User: How does a binder grip a site where an exposed strand offers backbone hydrogen bonds, while greasy and charged side chains mingle on the strands and helices around it? The target is an antibiotic biosynthesis monooxygenase from Actinomycetes, and the design is a 76-residue minibinder.

Target: MINVTATFSVREGQNEAFEQAVAAARPHMLADEGCLRYDLQRVGRSTSDYVLLETYDSAEAIRRHGELEAFAALNREVEDLLAAEPVITVLKPVGEQVS

Starting binder: GLSMKEKKYRVFATAVDKDGNTISVDAIIYSTDNPDVLAAEAMYADDSPMNVELKKLGLDKEDWDITIVTIEEIKD

Backbone model:
Amino acid sequence: MINVTATFSVREGQNEAFEQAVAAARPHMLADEGCLRYDLQRVGRSTSDYVLLETYDSAEAIRRHGELEAFAALNREVEDLLAAEPVITVLKPVGEQVS
Amino acid sequence: GLSMKEKKYRVFATAVDKDGNTISVDAIIYSTDNPDVLAAEAMYADDSPMNVELKKLGLDKEDWDITIVTIEEIKD
Repeated sequence: MINVTATFSVREGQNEAFEQAVAAARPHMLADEGCLRYDLQRVGRSTSDYVLLETYDSAEAIRRHGELEAFAALNREVEDLLAAEPVITVLKPVGEQVS
Repeated sequence: GLSMKEKKYRVFATAVDKDGNTISVDAIIYSTDNPDVLAAEAMYADDSPMNVELKKLGLDKEDWDITIVTIEEIKD
């Protein structure tokens, strides 16, 4: 199991558009059984910062995710909504995890 | 033109061995791939920045587990 975080900074006034774009993409991402989580989070009281929580069952699932048309479409839809380039982090779990 | 334009990325990776020793690499790469593909390759490809570093150090990549990979595009 592989955890991914994608950190976004969203331009002022674009929060709803960004949130809607991610929400529309989410079912397409989860349609791959190897994509186990695709959940957008707001960072505390921030009005601009988000973390997308992703979980994949394999490296191959991450490769398939990166090749999805829905992923390319999401990137095009949000490109002008972002104030900074996203930061992608891949992480492995340590110890026992909740399910 | 018709050619894919390479983008500049910062890749940070850490690896751990069975005894808990760690190695980190912080590298610049140029690629036409998107960051998700680059993250998967940095974690698992034989020619990943970490695996290149391990080879330079005379270490066997089979003894090391890459645990953290971070990818960020650099716009200069």

Advisor: It has to match shape and polarity together, since burying a polar group without a partner is costly. All structures and binding outcomes here are computed predictions, with nothing measured.

User: Take Y to T at binder position 44 and T to V at 67. Y44, in the first helix, rests on target I2 and A59; T67, in the third strand, grazes target V90, L91 and K92. Is predicted affinity left intact?

Advisor: Yes, predicted affinity is intact. T44 only brushes target A59 and R63, V67 stays peripheral, and binder I66 loses its hydrogen bond to target K92. The tyrosine seems dispensable. The start remains the working design, which changes only when a variant improves on it.

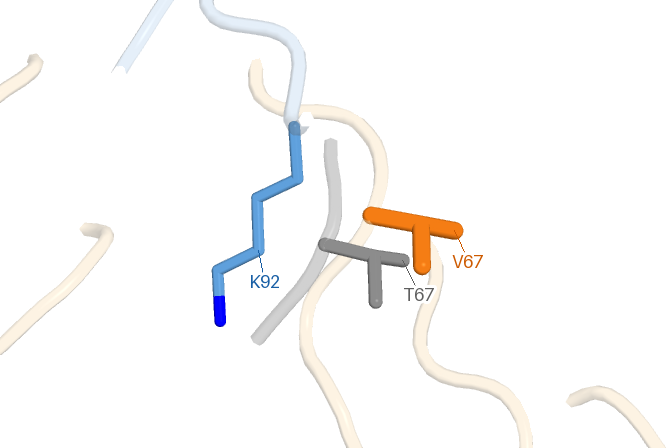
T to V at 67 near target K92, with the old side chain gray, the new orange and target residues blue. Each close-up shows one of several predicted models, with close polar atoms joined by dashes; some don't hold up in repeat predictions, and the text doesn't count them.

User: Is T to W at 67, with E to Y at 73, likely to be harmful? T67 makes only glancing contact, and E73 lies against the like-charged target E85.

Advisor: Yes, it is predicted to harm binding. No reliable pose emerges, so contacts cannot explain the loss or assign it to either edit.

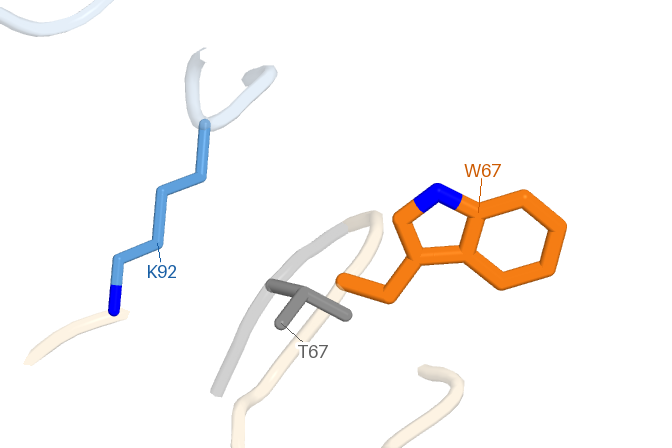
T to W at 67, beside target K92.

User: Binder D36 hydrogen-bonds to target H65 and touches F71, while binder A40 meets target I62. With D to S at 36 and A to Y at 40, is the variant predicted to hold on as well?

Advisor: Yes, just as well in the prediction. S36 makes little contact, Y40 spreads over target I2, A59 and I62, and binder Y44 leaves I2. Gains and losses may cancel.

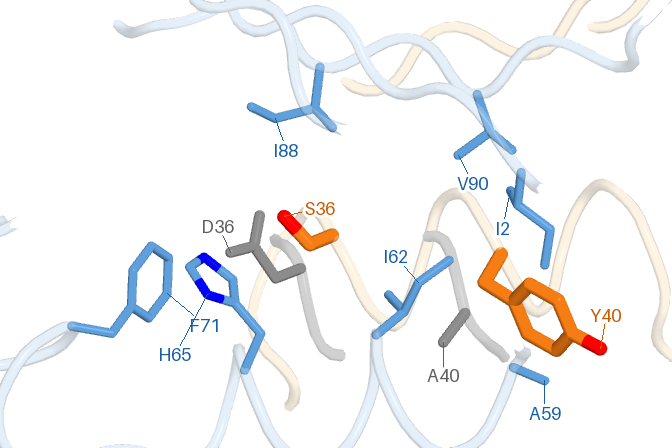
D to S at 36 and A to Y at 40, with target I2, A59, I62, H65 and F71.

User: Is weaker binding predicted for I to V at 66 and I to Y at 68? The I66 backbone bonds to target K92, and I68 skims target T89, V90 and L91.

Advisor: No, comparable binding is expected. V66 keeps the bond, which needs no particular side chain. Y68 settles against target T89 and L91 without evident benefit.

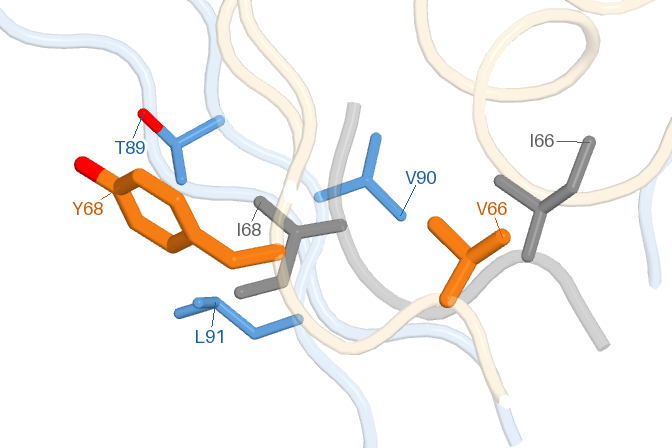
I to Y at 68 and I to V at 66, along target T89, V90 and L91.

User: Binder N34, in a loop, bonds to the backbone of target G66 and touches F71; binder V37 grazes that glycine. Do N to T at 34 and V to H at 37 preserve predicted affinity?

Advisor: Yes, modelled affinity is about the same. T34 keeps target F71 but loses the bond, while H37 reaches target R63, perhaps compensating.

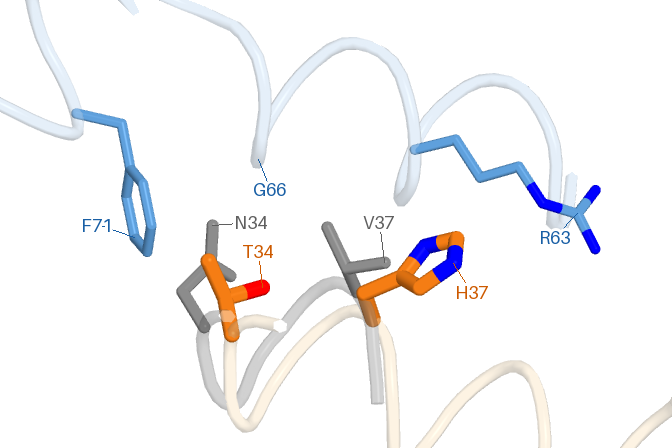
N to T at 34 and V to H at 37, with target R63, G66 and F71.

User: Is Y to E at 44, with E to Y at 72, likely to hurt? Y44 covers target I2 and A59, and E72, on the strand, touches target V87.

Advisor: No, it is predicted to help, and both edits enter the working design. E44 retains target A59 and forms a salt bridge with R63, while Y72 lies on target V87. Charge pairing and a more hydrophobic partner for valine are both plausible reasons.

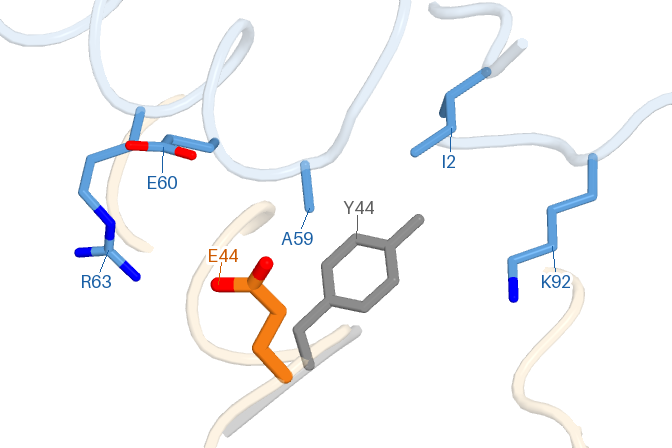
Y to E at 44, among target I2, A59, E60, R63 and K92.

User: On the strand, D65 forms a salt bridge with target K92, and I71 pairs backbones with target I88. With D to Y at 65 and I to Y at 71, is the binder expected to hold on as before?

Advisor: No, it is predicted to hold far less well, with no trustworthy pose to inspect. Tyrosine cannot supply the lost charge, but either edit could be responsible.

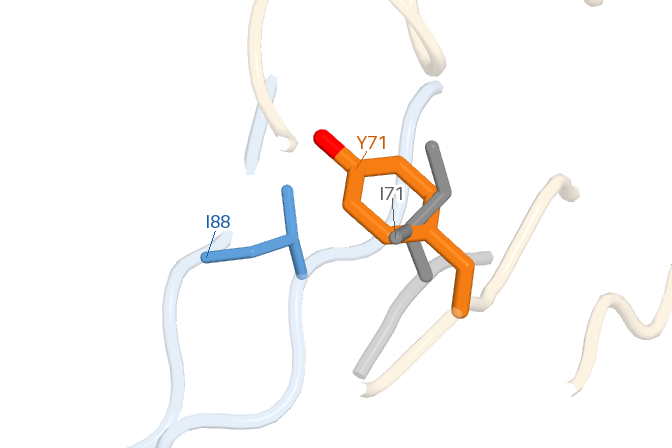
I to Y at 71, beside target I88.

User: Is weaker binding expected from T to V at 67 and I to L at 68? In the working design, T67 pairs backbones with target K92 and I68 leans on target L91.

Advisor: No, similar binding is expected. Both new residues make only light contact, but binder V69 now presses on target V90, possibly offsetting that. Neither edit is kept.

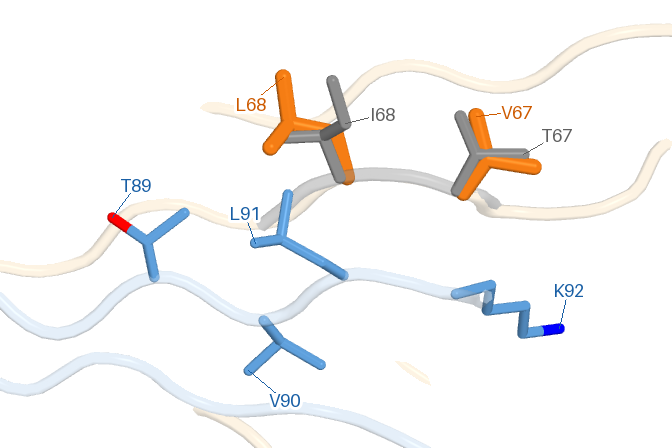
I to L at 68 and T to V at 67, along target T89 through K92.

User: Does modelled affinity survive D to Y at 36 and V to F at 69? D36 touches target H65 and F71, bonding to the histidine, and sits near the acidic target E54. V69 pairs backbones with target V90.

Advisor: Predicted affinity actually rises greatly, and both edits join the working design. Y36 nestles among target V4, E54, I62, H65, F71 and I88, hydrogen-bonding to E54. F69 keeps the backbone bond and adds side-chain contact with target V90. Binder M43 moves from target V90 and K92 to I2 and A59, and binder I68 gains target T89.

Tyrosine probably fills a pocket while replacing charge repulsion with a hydrogen bond, though its share cannot be separated from the phenylalanine's.

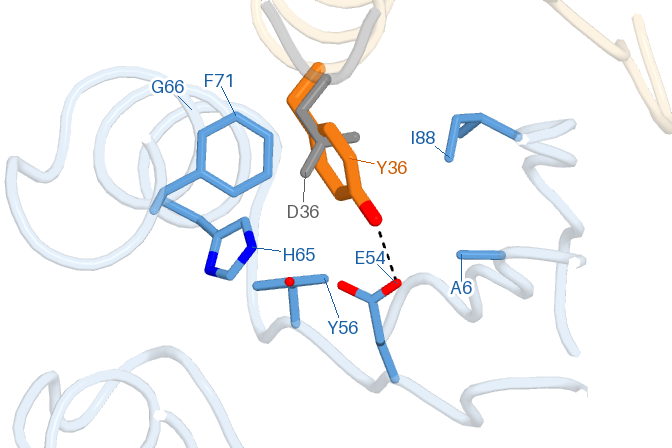
D to Y at 36, surrounded by target A6, E54, Y56, H65, F71 and I88.

User: Are I to F at 68 and Y to M at 72 likely to do harm? I68 lies across target T89 and L91, and Y72 against target V87.

Advisor: Yes, weaker binding is predicted. M72 still meets target V87, but F68 keeps only target T89. Losing L91, or the ring at 72, may loosen the fit along the strand.

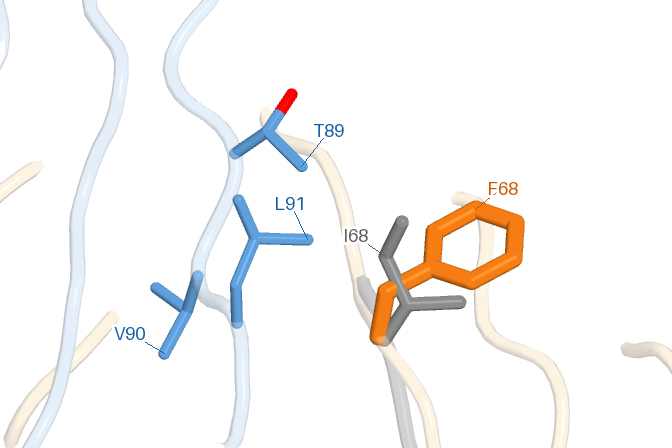
I to F at 68, with target T89, V90 and L91.

User: A40 now sits against target I62 and R63, and E73 remains beside target E85. With A to I at 40 and E to K at 73, is the predicted hold as good?

Advisor: No, the computed hold is far weaker. I40 adds target A59, but binder M43 loses target I2 and A59, and binder I68 loses target T89. K73 touches target E85 without a salt bridge. Isoleucine may crowd the methionine, outweighing any relief of repulsion.

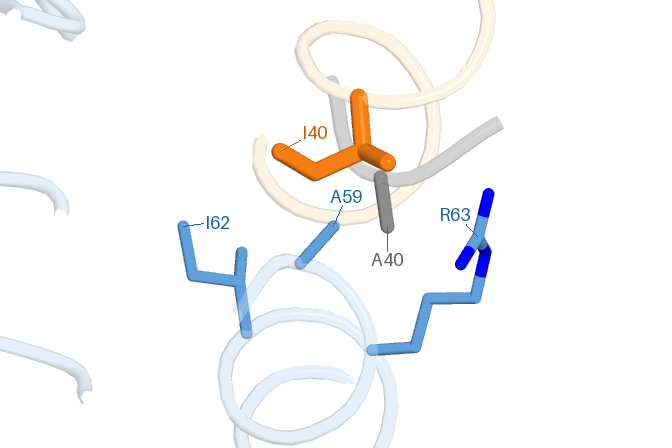
A to I at 40, facing target A59, I62 and R63.

User: Is poorer binding predicted for P to W at 35 and I to L at 71? Both meet target I88, P35 from the helix and I71 through a backbone bond.

Advisor: Yes, much poorer binding is expected. W35 touches target F71, P86 and I88, yet L71 loses the backbone bond. Binder E44 loses its salt bridge and binder I68 its strand contacts, suggesting that a local gain comes with wider disruption.

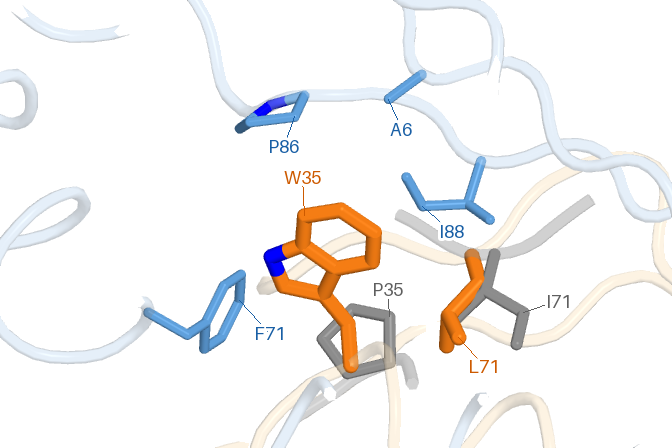
P to W at 35 and I to L at 71, near target A6, F71, P86 and I88.

User: Do N to Y at 34 and I to V at 68 leave computed affinity intact? N34 bonds to target G66 and touches F71; I68 spans target T89 and L91.

Advisor: No, predicted affinity drops sharply. Y34 merely grazes target G66, V68 keeps only target L91, and binder M43 and F69 lose their packing against target I2 and V90, respectively. The earlier T34 variant tolerated losing the hydrogen bond, so lost packing seems the likelier cause.

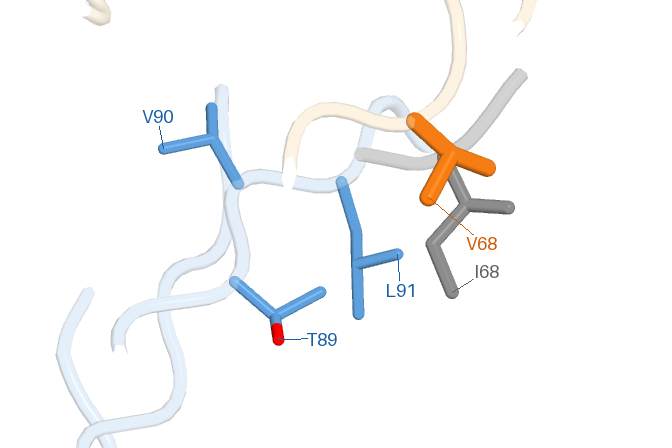
I to V at 68, opposite target T89, V90 and L91.

User: Is E to W at 44, with F to W at 69, likely to be damaging? E44 pairs with target R63, and F69 rests on target V90.

Advisor: Yes, severely so in the prediction. W44 finds no stable partner, W69 retains just the backbone bond, and binder M43 leaves target I2 and A59. The larger rings apparently fail to replace the salt bridge and the close fit.

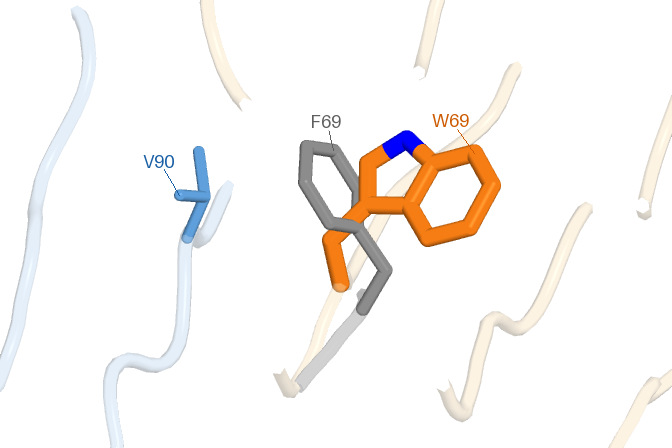
F to W at 69, next to target V90.

User: With N to S at 34 and Y to H at 36, is the variant still expected to hold as well? N34 contacts target G66 and F71, and Y36 occupies the pocket by target E54.

Advisor: No, its modelled hold is much weaker. S34 loses its hydrogen bond and most contact. H36 still bonds to target E54 and touches I62, H65, F71 and I88, but no longer packs against V4 or E54. Filling the pocket may matter beyond the bond, although S34 could share the blame.

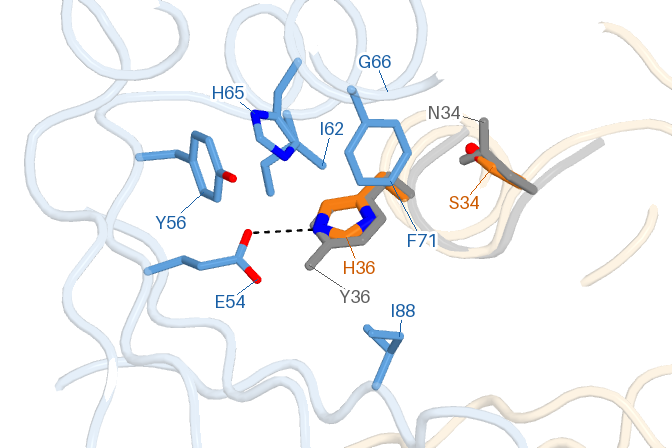
Y to H at 36 and N to S at 34, with target E54, I62, H65, G66, F71 and I88.

User: Would A to I at 40 with F to M at 69 be expected to bind less well? A40 adjoins target I62 and R63, and F69 covers target V90.

Advisor: Yes, weaker binding is expected. I40 adds target A59 as binder M43 again loses target I2 and A59. M69 keeps only the backbone bond. Binder D65 and T67 gain contacts with target K92, apparently too little to compensate.

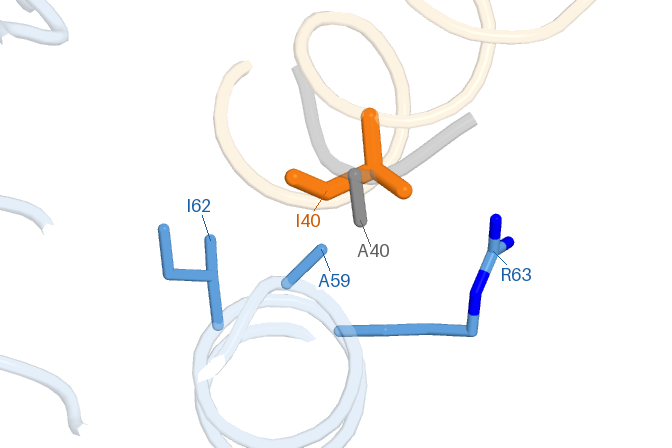
A to I at 40, against target A59, I62 and R63.

User: From those same contacts, do A to V at 40 and F to Y at 69 keep predicted affinity intact?

Advisor: No, computed affinity falls steeply. V40 adds target A59, Y69 keeps only the backbone bond, binder M43 loses the same partners, and binder I68 loses target T89. Beta-branched side chains, which generally suit helices poorly, may be the trouble at 40. Size alone is less convincing, since tyrosine was tolerated there alongside S36.

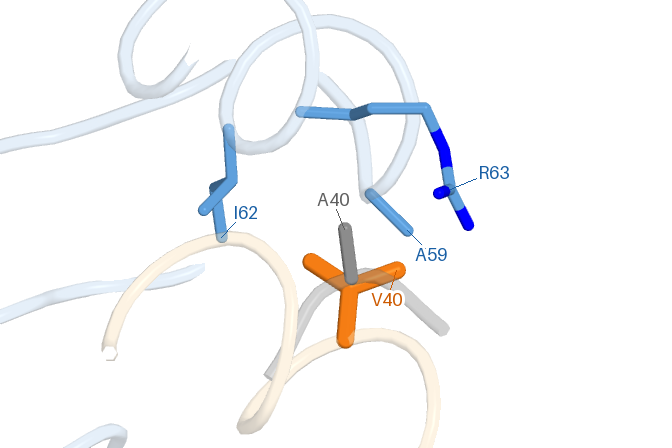
A to V at 40, with target A59, I62 and R63.

User: Are E to L at 44 and I to K at 71 likely to hurt? E44 makes the salt bridge to target R63, and I71 the backbone bond to target I88.

Advisor: Yes, a large loss is predicted, and the binder shifts position. L44 touches target A59 and V90, while K71 has no lasting contact. Binder N34 loses target F71, and binder M43 loses target I2 and A59. Giving up both polar links plausibly unseats the interface.

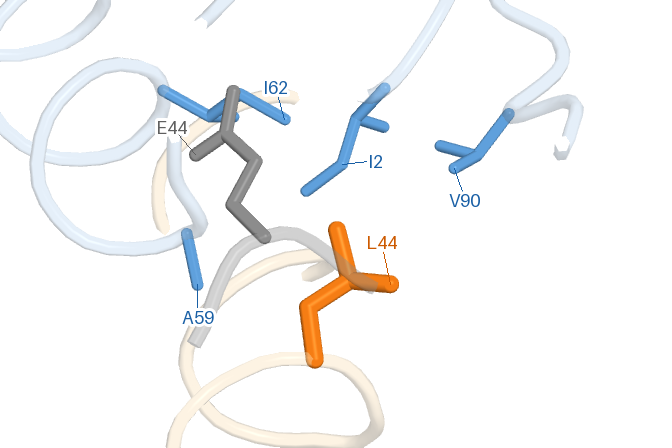
E to L at 44 near target I2, A59, I62 and V90, with the old binder overlaid on the new pose.

User: Is weaker binding expected from F to N at 69 and I to Y at 71? They pair backbones with target V90 and I88, and the F69 ring also contacts V90.

Advisor: Yes, far weaker binding is predicted. Both backbone bonds persist, but the ring's contact disappears and binder I68 loses target T89. Strand pairing alone seems insufficient without suitable side chains.

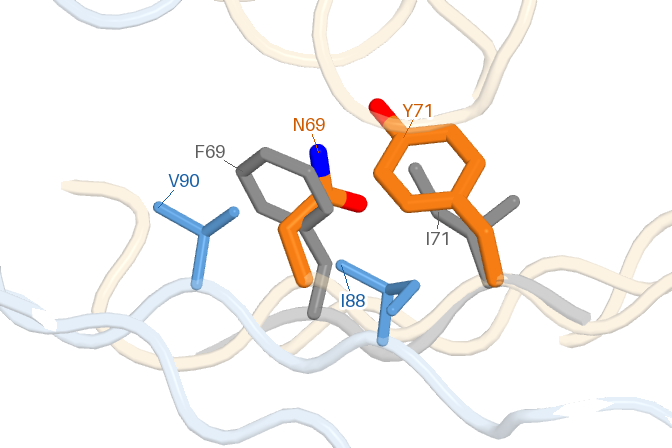
F to N at 69 and I to Y at 71, opposite target I88 and V90.

User: Which design comes out best, and what does this target want?

Advisor: The best carries D to Y at 36, Y to E at 44, V to F at 69 and E to Y at 72. It is predicted to bind far better than the start, with a confidently modelled interface.

Its sequence: GLSMKEKKYRVFATAVDKDGNTISVDAIIYSTDNPYVLAAEAMEADDSPMNVELKKLGLDKEDWDITIFTIYEIKD

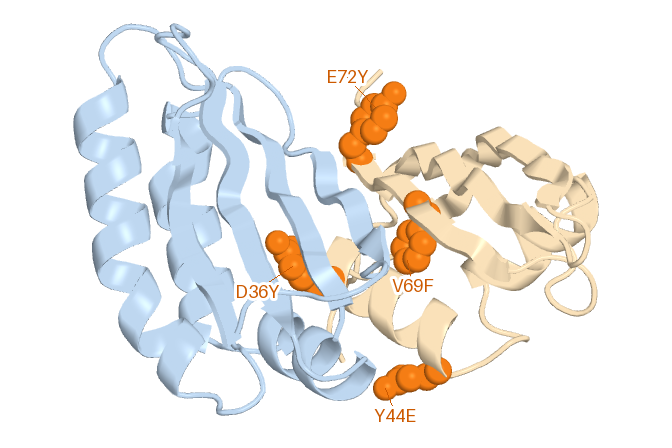
The final complex, with the target pale blue, the binder pale orange and side chains that differ from the start as orange spheres.

The predictions favor a helix and a strand working together. On the binder's helix, they favor a pocket-filling tyrosine at 36 that bonds to target E54, a small alanine at 40, methionine at 43 against target I2, A59 and I62, and an acid at 44 facing target R63. Just before the helix, N34 contacts target G66 and F71.

On the strand, they favor backbone pairing from F69 and I71 to target V90 and I88, supported by hydrophobic contact: I68 on target T89 and L91, F69 on target V90, and Y72 on target V87. Binder D65 and K75 flank these with salt bridges to target K92 and E85.

They disfavor an acid at 36, beta-branching at 40, replacing F69 or I71, and bulk that gains contacts at its neighbors' expense. Every variant combines two edits, so each single-position preference remains an inference.